# Reshaping a minibinder for a Vibrio transcriptional regulator

The target is a helix-turn-helix transcriptional regulator from Vibrio.

Target sequence: LLFREKLNERKMLSCVVFEKKVYDVVKNDITKKWSLEDVCKLTYTSESTLKRKLKDTGSSLSKIILNVRINHAANLLKKTRLSVEEVSSQSGFSSSSYFCKKFRERYGLSPMQFRRKFTR

Starting minibinder: PSEAERELAEAEREMERVAEEYKRAGGKAKDLEKELRRIARERLGPRRAKEMMPLIEHLVLELKDAQ

Structure prediction before any mutation:
Amino acid sequence: LLFREKLNERKMLSCVVFEKKVYDVVKNDITKKWSLEDVCKLTYTSESTLKRKLKDTGSSLSKIILNVRINHAANLLKKTRLSVEEVSSQSGFSSSSYFCKKFRERYGLSPMQFRRKFTR
Amino acid sequence: PSEAERELAEAEREMERVAEEYKRAGGKAKDLEKELRRIARERLGPRRAKEMMPLIEHLVLELKDAQ
């Protein structure tokens, strides 16, 4: 069983590194309409391999895109005076309503509450 | 919220609910995209429906990820 534990650790580390690679790819063009094909080309993988590797760490391309965009929005809230609507738009969201919902799901706070807490 | 903000939120909720049904049923991404565009146009008109394309694209990608 020690062999299985070491094999599982190597598999998990490989998947975590791959997830970071995908995250960085998306982060280079945050608002782009990313497709599975686009990311596959840049990561030199097939769609089935991409999906499998991300699923192994509990993720997916759509989750990674959302996380990149929400993290970008958090940085804009801390570093600028942009309105919530401007932050939403510049982070690639179609509406501030949807943005606020997803932001609260990730941070437990509304965008305005987050700004107030982290800019004092 | 304004009436326009309410209409937008209602359209978003319906689109999310429909996308979830497609995930459960194993529906096709092309069919979901058509349905979401129809919902957006019907509820919001053609101009505002264009503004919903990022959400539509995201929900379609979520379906593709699940398959």

Every structure and outcome here comes from computational prediction of the complex, and none has been measured.

## K64E

Problem: What happens when the charge of the binder's Lys64 is reversed?

Solution: K64E is predicted to leave the stability of the complex essentially unchanged. Lysine and glutamate both hydrogen-bond to the target's Lys51 through the binder's backbone, a contact that needs no particular side chain. The starting design remains the current lead.

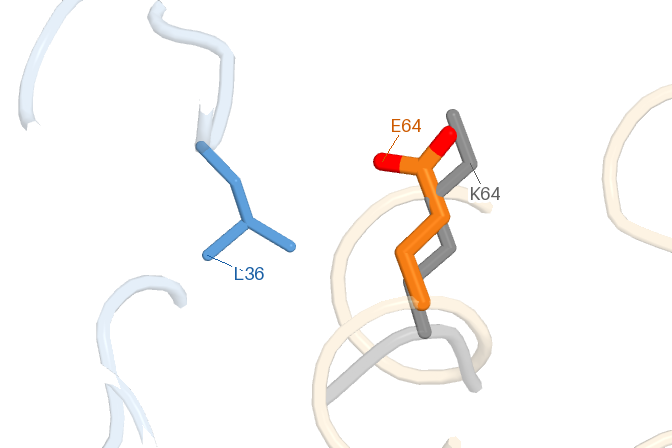
K64E beside the target's Leu36, with the old side chain in gray, the new one in orange and target residues in blue. Here and below, any dashes link polar atoms that lie close in one sampled model; the text follows the consensus of the predictions, so the two can differ.

## P54D + D65E

Problem: How do an acid at binder position 54 and a longer one at 65 behave?

Solution: P54D + D65E is predicted to stabilize the complex greatly and becomes the current lead. Pro54 merely rested against the target's Ser94. Asp54 packs against Phe93, Ser94 and Tyr98, and hydrogen-bonds to Ser94 and to the backbone of Ser94 and Ser95. Glu65 gives up aspartate's hydrogen bond to the target's Ser60, but keeps those to Ser62, bonds to the Leu61 backbone and packs against Leu36 and Leu61.

Elsewhere, the binder's Glu12 trades a hydrogen bond to Ser95 for a salt bridge with Lys101. Carboxylates are good partners for exposed backbone NH groups, which may explain the gain, though neither swap can be credited alone.

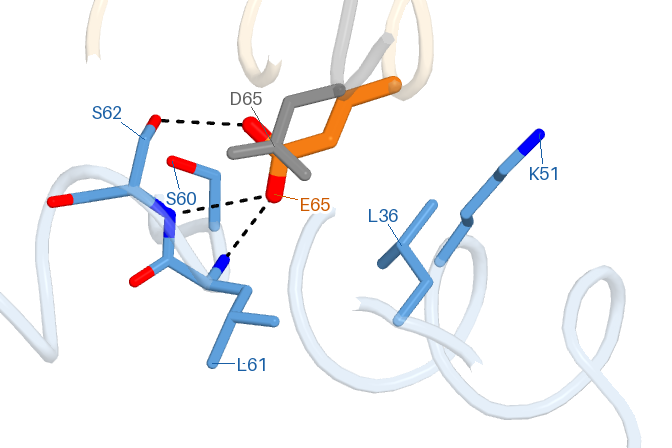
D65E with the target's Leu36, Lys51, Ser60, Leu61 and Ser62.

## D54E

Problem: Does the length of the acid at binder position 54 matter?

Solution: D54E is predicted to destabilize the complex, so Asp54 stays. Glutamate reaches the target's Arg69 for a salt bridge and still touches Phe93 and Tyr98, but loses aspartate's hydrogen bonds to the backbone of Ser94 and Ser95. The extra methylene probably carries the carboxylate past that loop, and the new charge pair seems not to compensate.

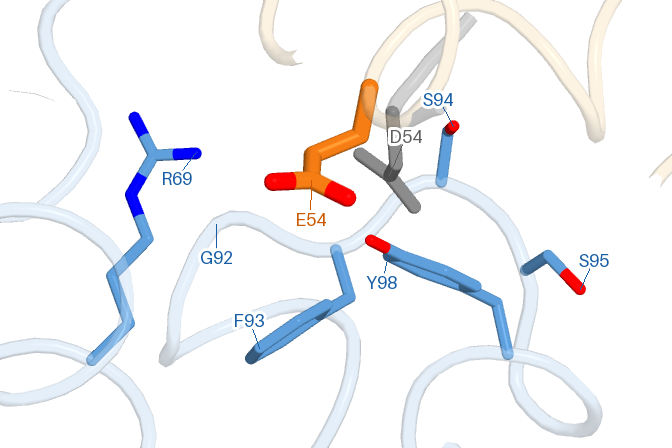
D54E with the target's Arg69, Phe93, Ser94, Ser95 and Tyr98.

## L61Y + E65G

Problem: What follows from tyrosine at binder position 61 and glycine at 65?

Solution: L61Y + E65G is predicted to destabilize the complex severely and is dropped. In the current lead, the binder's Leu61 sits against the target's Leu61 and Ser62, which Glu65 also hydrogen-bonds to. The variant cannot be placed reliably, so its contacts are unknown. Added bulk, the missing carboxylate or glycine's weak helix preference could each contribute.

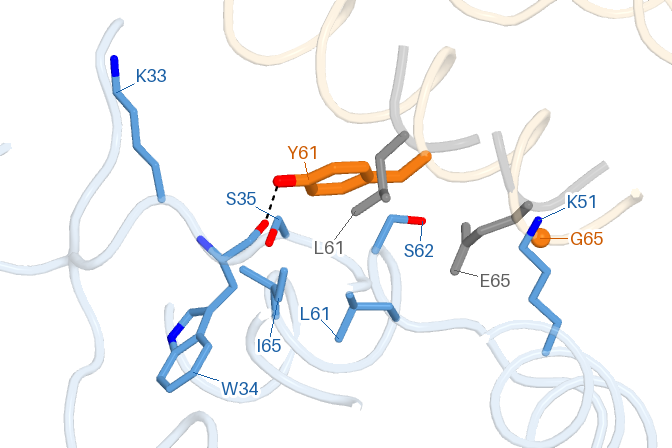
L61Y + E65G with target residues including Trp34, Lys51, Leu61, Ser62 and Ile65.

## E51Y + K64W

Problem: How does the binder respond to aromatics at positions 51 and 64?

Solution: A large destabilization is predicted for E51Y + K64W, and neither swap is kept. Glu51 only grazed the target's Ser95, while Lys64 bonded to the target's Lys51 through its own backbone. These light contacts do not explain the loss, and the variant has no dependable binding geometry to inspect.

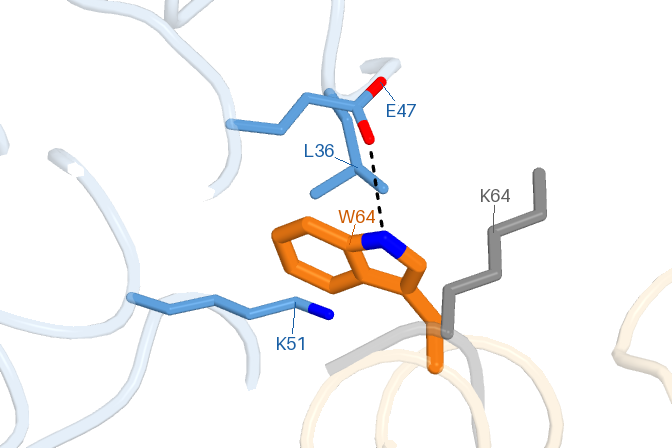
K64W with the target's Leu36, Glu47 and Lys51.

## K64H

Problem: What does histidine do at binder position 64?

Solution: K64H is predicted to destabilize the complex, leaving Lys64 in place. Histidine preserves the backbone hydrogen bond to the target's Lys51, adds packing against Leu36 and hydrogen-bonds to Glu47. The contacts offer no reason for the decline, a reminder that touching more of the target need not improve a design.

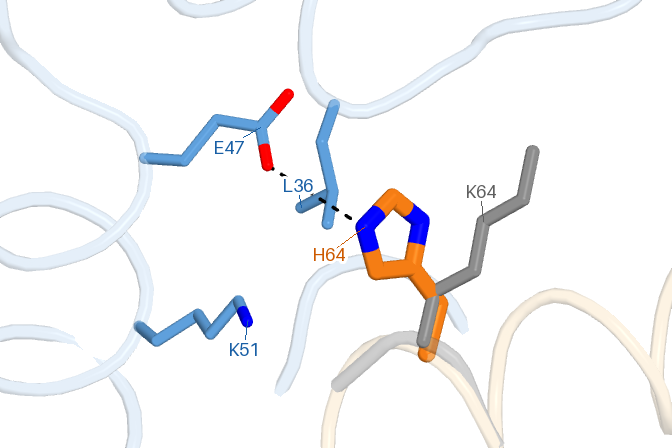
K64H with the target's Leu36, Glu47 and Lys51.

## L61F

Problem: How does phenylalanine compare with leucine at binder position 61?

Solution: With L61F, the complex is predicted to be less stable, so leucine stays. The ring retains contact with the target's Leu61 and Ser62 and extends to Ser35 and Leu36. Its binder neighbors lose packing, however: Glu57 against Lys33, His58 against Ser62 and Glu65 against the target's Leu61. The larger side chain may prop the helix away from the surface.

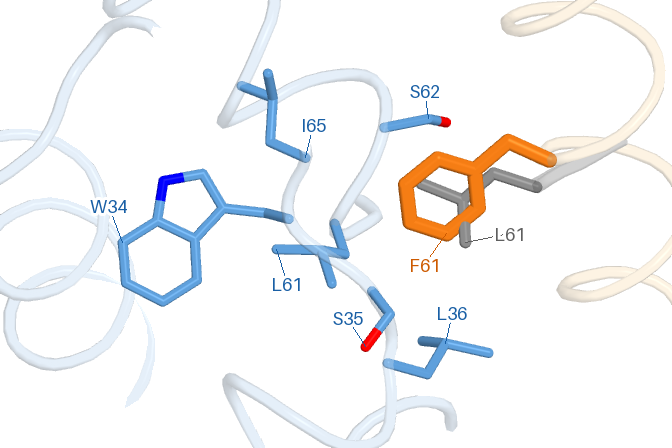
L61F with target residues including Ser35, Leu36, Leu61 and Ser62.

## K50R + L55R

Problem: What is the effect of arginines at binder positions 50 and 55?

Solution: K50R + L55R is predicted to destabilize the complex sharply and is set aside. Lys50 hardly reached the target's Ser94, whereas Leu55 packed against Tyr98. No trustworthy arrangement emerges for the variant. Replacing a greasy partner for an aromatic ring with a charged one is a plausible cause, but the two effects are not separated.

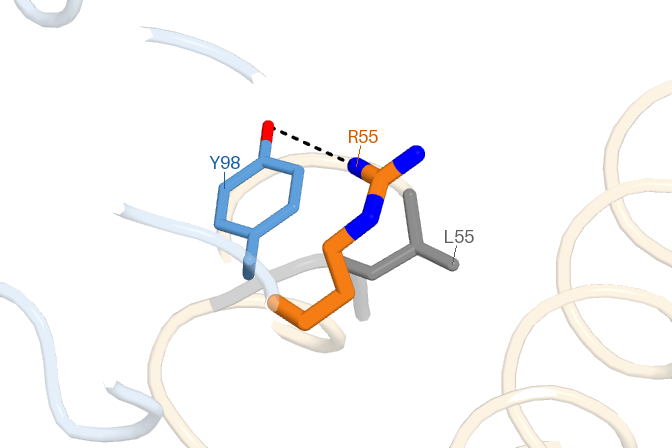
L55R beside the target's Tyr98.

## E57Q + E65Q

Problem: What happens when the binder's Glu57 and Glu65 become neutral amides?

Solution: E57Q + E65Q is predicted to destabilize the complex, and both glutamates remain. Gln57 still lies against the target's Lys33 but cannot form the salt bridge. Gln65 bonds to the backbone of Ser59 and Leu61, losing the hydrogen bonds to Ser62 and the packing against Leu36 and Leu61. The binder's Glu62 picks up bonds to Ser60 and Ser62, apparently too little to offset the loss of one or both charges.

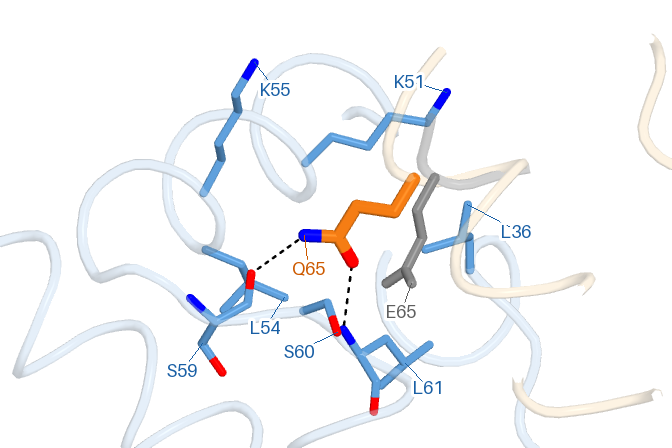
E65Q with target residues including Leu36, Ser59, Ser60 and Leu61.

## K50Y

Problem: How does tyrosine fare in place of the binder's Lys50?

Solution: K50Y is predicted to stabilize the complex, and this variant becomes the current lead. Like lysine, tyrosine only brushes the target's Ser94, so direct contacts do not account for the gain. Removing a positive charge near a lysine- and arginine-rich target might help, but that is conjecture.

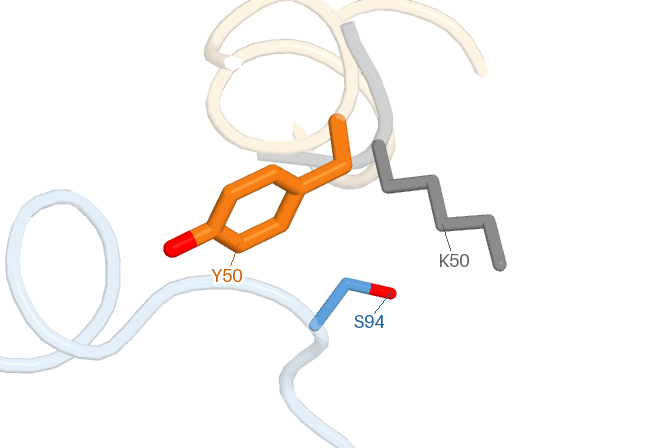
K50Y beside the target's Ser94.

## D54L

Problem: What if the binder's Asp54 becomes a nonpolar residue of similar shape?

Solution: D54L is predicted to destabilize the complex heavily, so aspartate is retained. Asp54 both packs against the target's Phe93, Ser94 and Tyr98 and hydrogen-bonds to the loop backbone. Leucine's side chain could offer only the packing, and the variant finds no convincing placement. The polar contacts therefore look important.

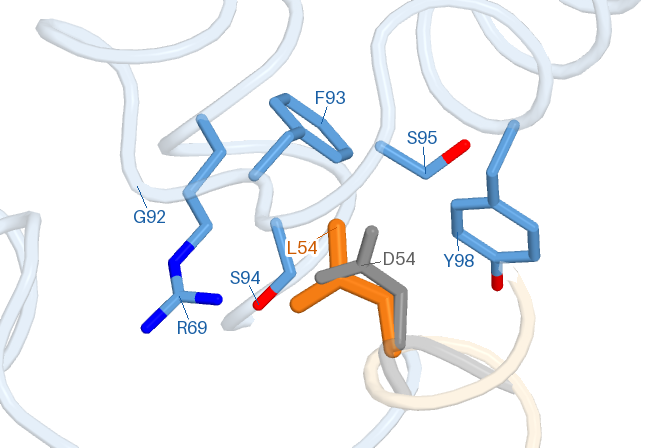
D54L, laid onto the earlier design's pose, with target residues including Phe93, Ser94, Ser95 and Tyr98.

## M53V + H58T

Problem: What do smaller, branched side chains do at binder positions 53 and 58?

Solution: The prediction for M53V + H58T is a more stable complex, making it the current lead. Val53 packs against the target's Ser94, which methionine scarcely touched. Thr58 exchanges histidine's packing against Ser62 for a hydrogen bond to Tyr98. Compact side chains may let the helix settle more snugly, although either swap could be responsible. The gain comes despite the binder's Arg37 now lying near the like-charged Lys33 of the target.

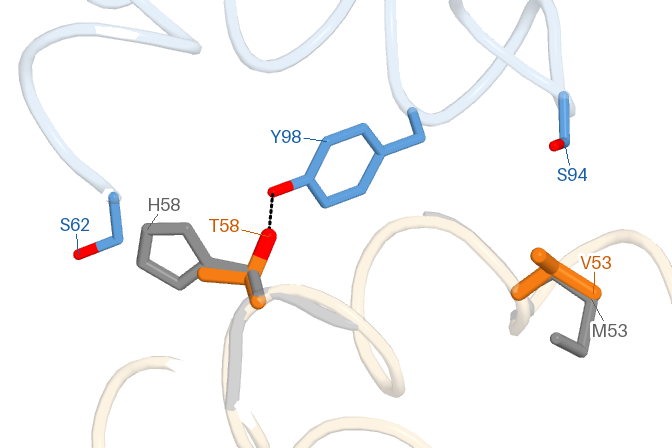
M53V + H58T with the target's Ser62, Ser94 and Tyr98.

## L8F + E65N

Problem: How does a ring at binder position 8 combine with a short amide at 65?

Solution: L8F + E65N is predicted to destabilize the complex greatly and is not carried forward. Phe8 packs against the target's Ser97 and Tyr98, where leucine only skimmed Ser97, and the binder's Glu12 gains packing against Lys101. Asn65, though, keeps just glancing contacts, without glutamate's hydrogen bonds to the target's Leu61 and Ser62. That loss is the likelier cause, but Phe8 is not tested alone.

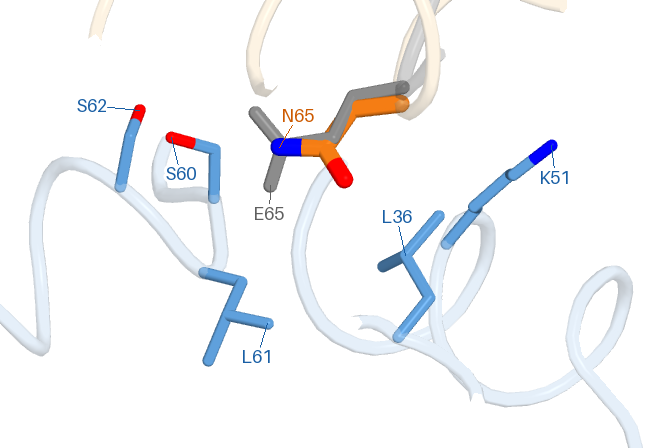
E65N with the target's Leu36, Lys51, Ser60, Leu61 and Ser62.

## D54Y

Problem: How does an aromatic side chain with a hydroxyl behave at binder position 54?

Solution: D54Y is predicted to make the complex far less stable, and Asp54 stays. The variant yields no reliable docking. Tyrosine can hydrogen-bond, but its hydroxyl sits at the far end of a bulky ring, probably unable to stand in for a short carboxylate at the target's Ser94 and Ser95 backbone.

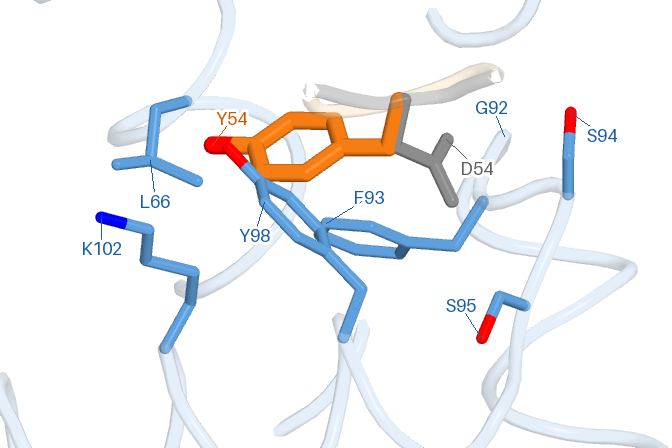
D54Y, laid onto the earlier design's pose, with target residues including Phe93, Ser94, Ser95 and Tyr98.

## K64E + Q67W

Problem: What happens when glutamate at binder position 64 accompanies a terminal tryptophan?

Solution: K64E + Q67W is predicted to destabilize the complex, so both swaps are dropped. Glu64 keeps its backbone bond to the target's Lys51, and Trp67 adds its own where glutamine made only faint contact. Farther up the binder helix, Glu57 loses its salt bridge with Lys33 and Thr58 its hydrogen bond to Tyr98. K64E alone made little difference earlier, which points toward tryptophan, though that was in a different sequence.

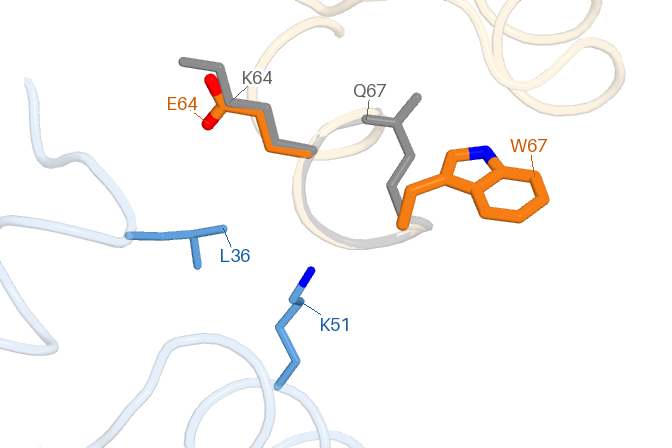
K64E + Q67W with the target's Leu36 and Lys51.

## D54G + E65Q

Problem: What results from glycine at binder position 54 together with glutamine at 65?

Solution: D54G + E65Q is predicted to destabilize the complex drastically and is discarded. The swaps remove the carboxylates that met the target's backbone at Ser94 and Ser95 and at Leu61 and Ser62. The variant's position on the target is uncertain, consistent with the helix losing its hold on both patches, but the share of each swap is unknown.

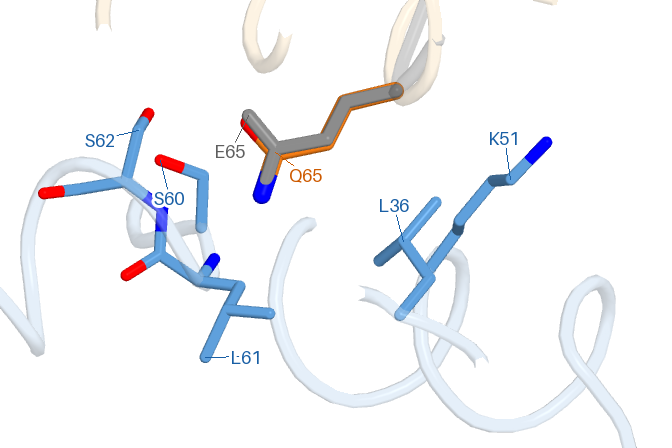
E65Q, with the variant laid onto the earlier design's pose, near the target's Leu36, Lys51, Ser60, Leu61 and Ser62.

## E51Y

Problem: What does tyrosine at binder position 51 do on its own?

Solution: E51Y is predicted to destabilize the complex strongly, so Glu51 remains. Glutamate lightly touches the target's Ser95 and Ser97, and tyrosine only Ser95, a difference too small to explain the result. This swap may also have been enough to cause the earlier loss with E51Y + K64W.

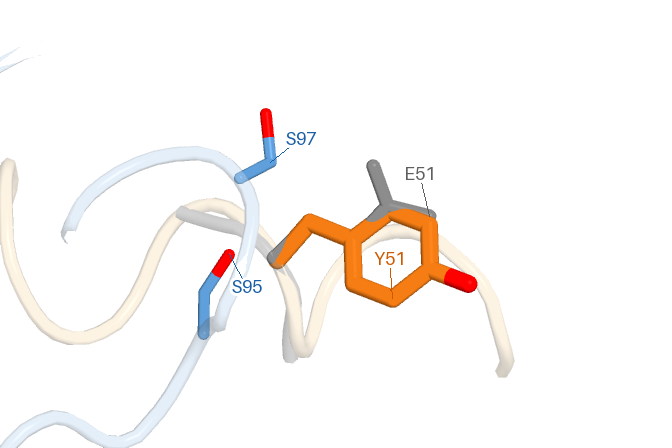
E51Y with the target's Ser95 and Ser97.

## E51N

Problem: How does a small, neutral polar residue compare at binder position 51?

Solution: E51N is predicted to destabilize the complex, though less than tyrosine does, and is not kept. Asparagine also just grazes the target's Ser95, so contacts again say little. Both replacements remove a negative charge and favor helices less than glutamate, suggesting a role in long-range attraction or in the binder's own fold.

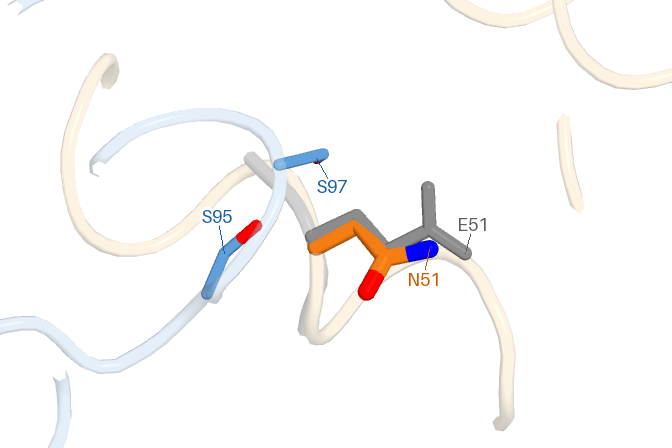
E51N with the target's Ser95 and Ser97.

## What this target wants from a binder

The best design carries K50Y + M53V + P54D + H58T + D65E. It is predicted to form a far more stable complex than the starting design, with a confidently modelled interface.

Final sequence: PSEAERELAEAEREMERVAEEYKRAGGKAKDLEKELRRIARERLGPRRAYEMVDLIETLVLELKEAQ

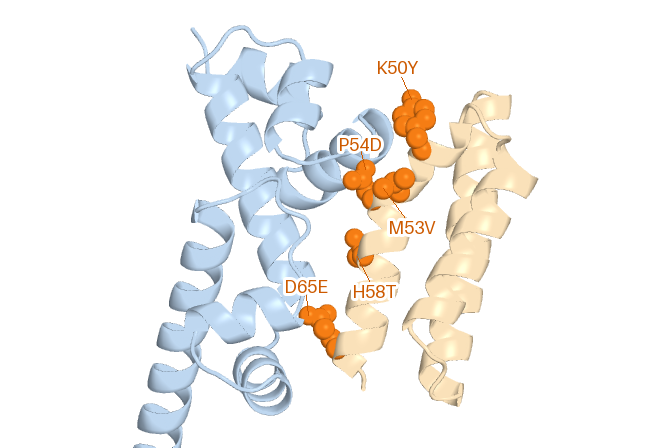
The whole final complex, with the target in pale blue, the binder in pale orange and side chains that differ from the start as orange spheres.

The predictions favor a binder whose third helix presents acids to two stretches of target backbone. Position 54 wants the short carboxylate of aspartate at the target's Ser94 and Ser95, and glutamate, leucine and tyrosine all fare worse. Position 65 appears to want glutamate at the target's Leu61 and Ser62, although it is only ever changed alongside another residue.

Between them, the favored binder has Leu55 and Thr58 against the target's Tyr98, Glu57 paired with Lys33, and leucine at 61 against Leu36, Leu61 and Ser62. Nearby, Val53 rests on Ser94, and Glu12 from the first helix pairs with Lys101. Tyrosine at binder position 50 and glutamate at 51 are also preferred, for reasons their contacts do not reveal.

The predictions argue against neutralizing the acids at binder positions 51, 54, 57 and 65, and against rings at 61, 64 or 67, though several of these changes appear only in pairs. Extra contacts from a larger side chain are repeatedly a poor trade when existing hydrogen bonds or neighboring packing give way.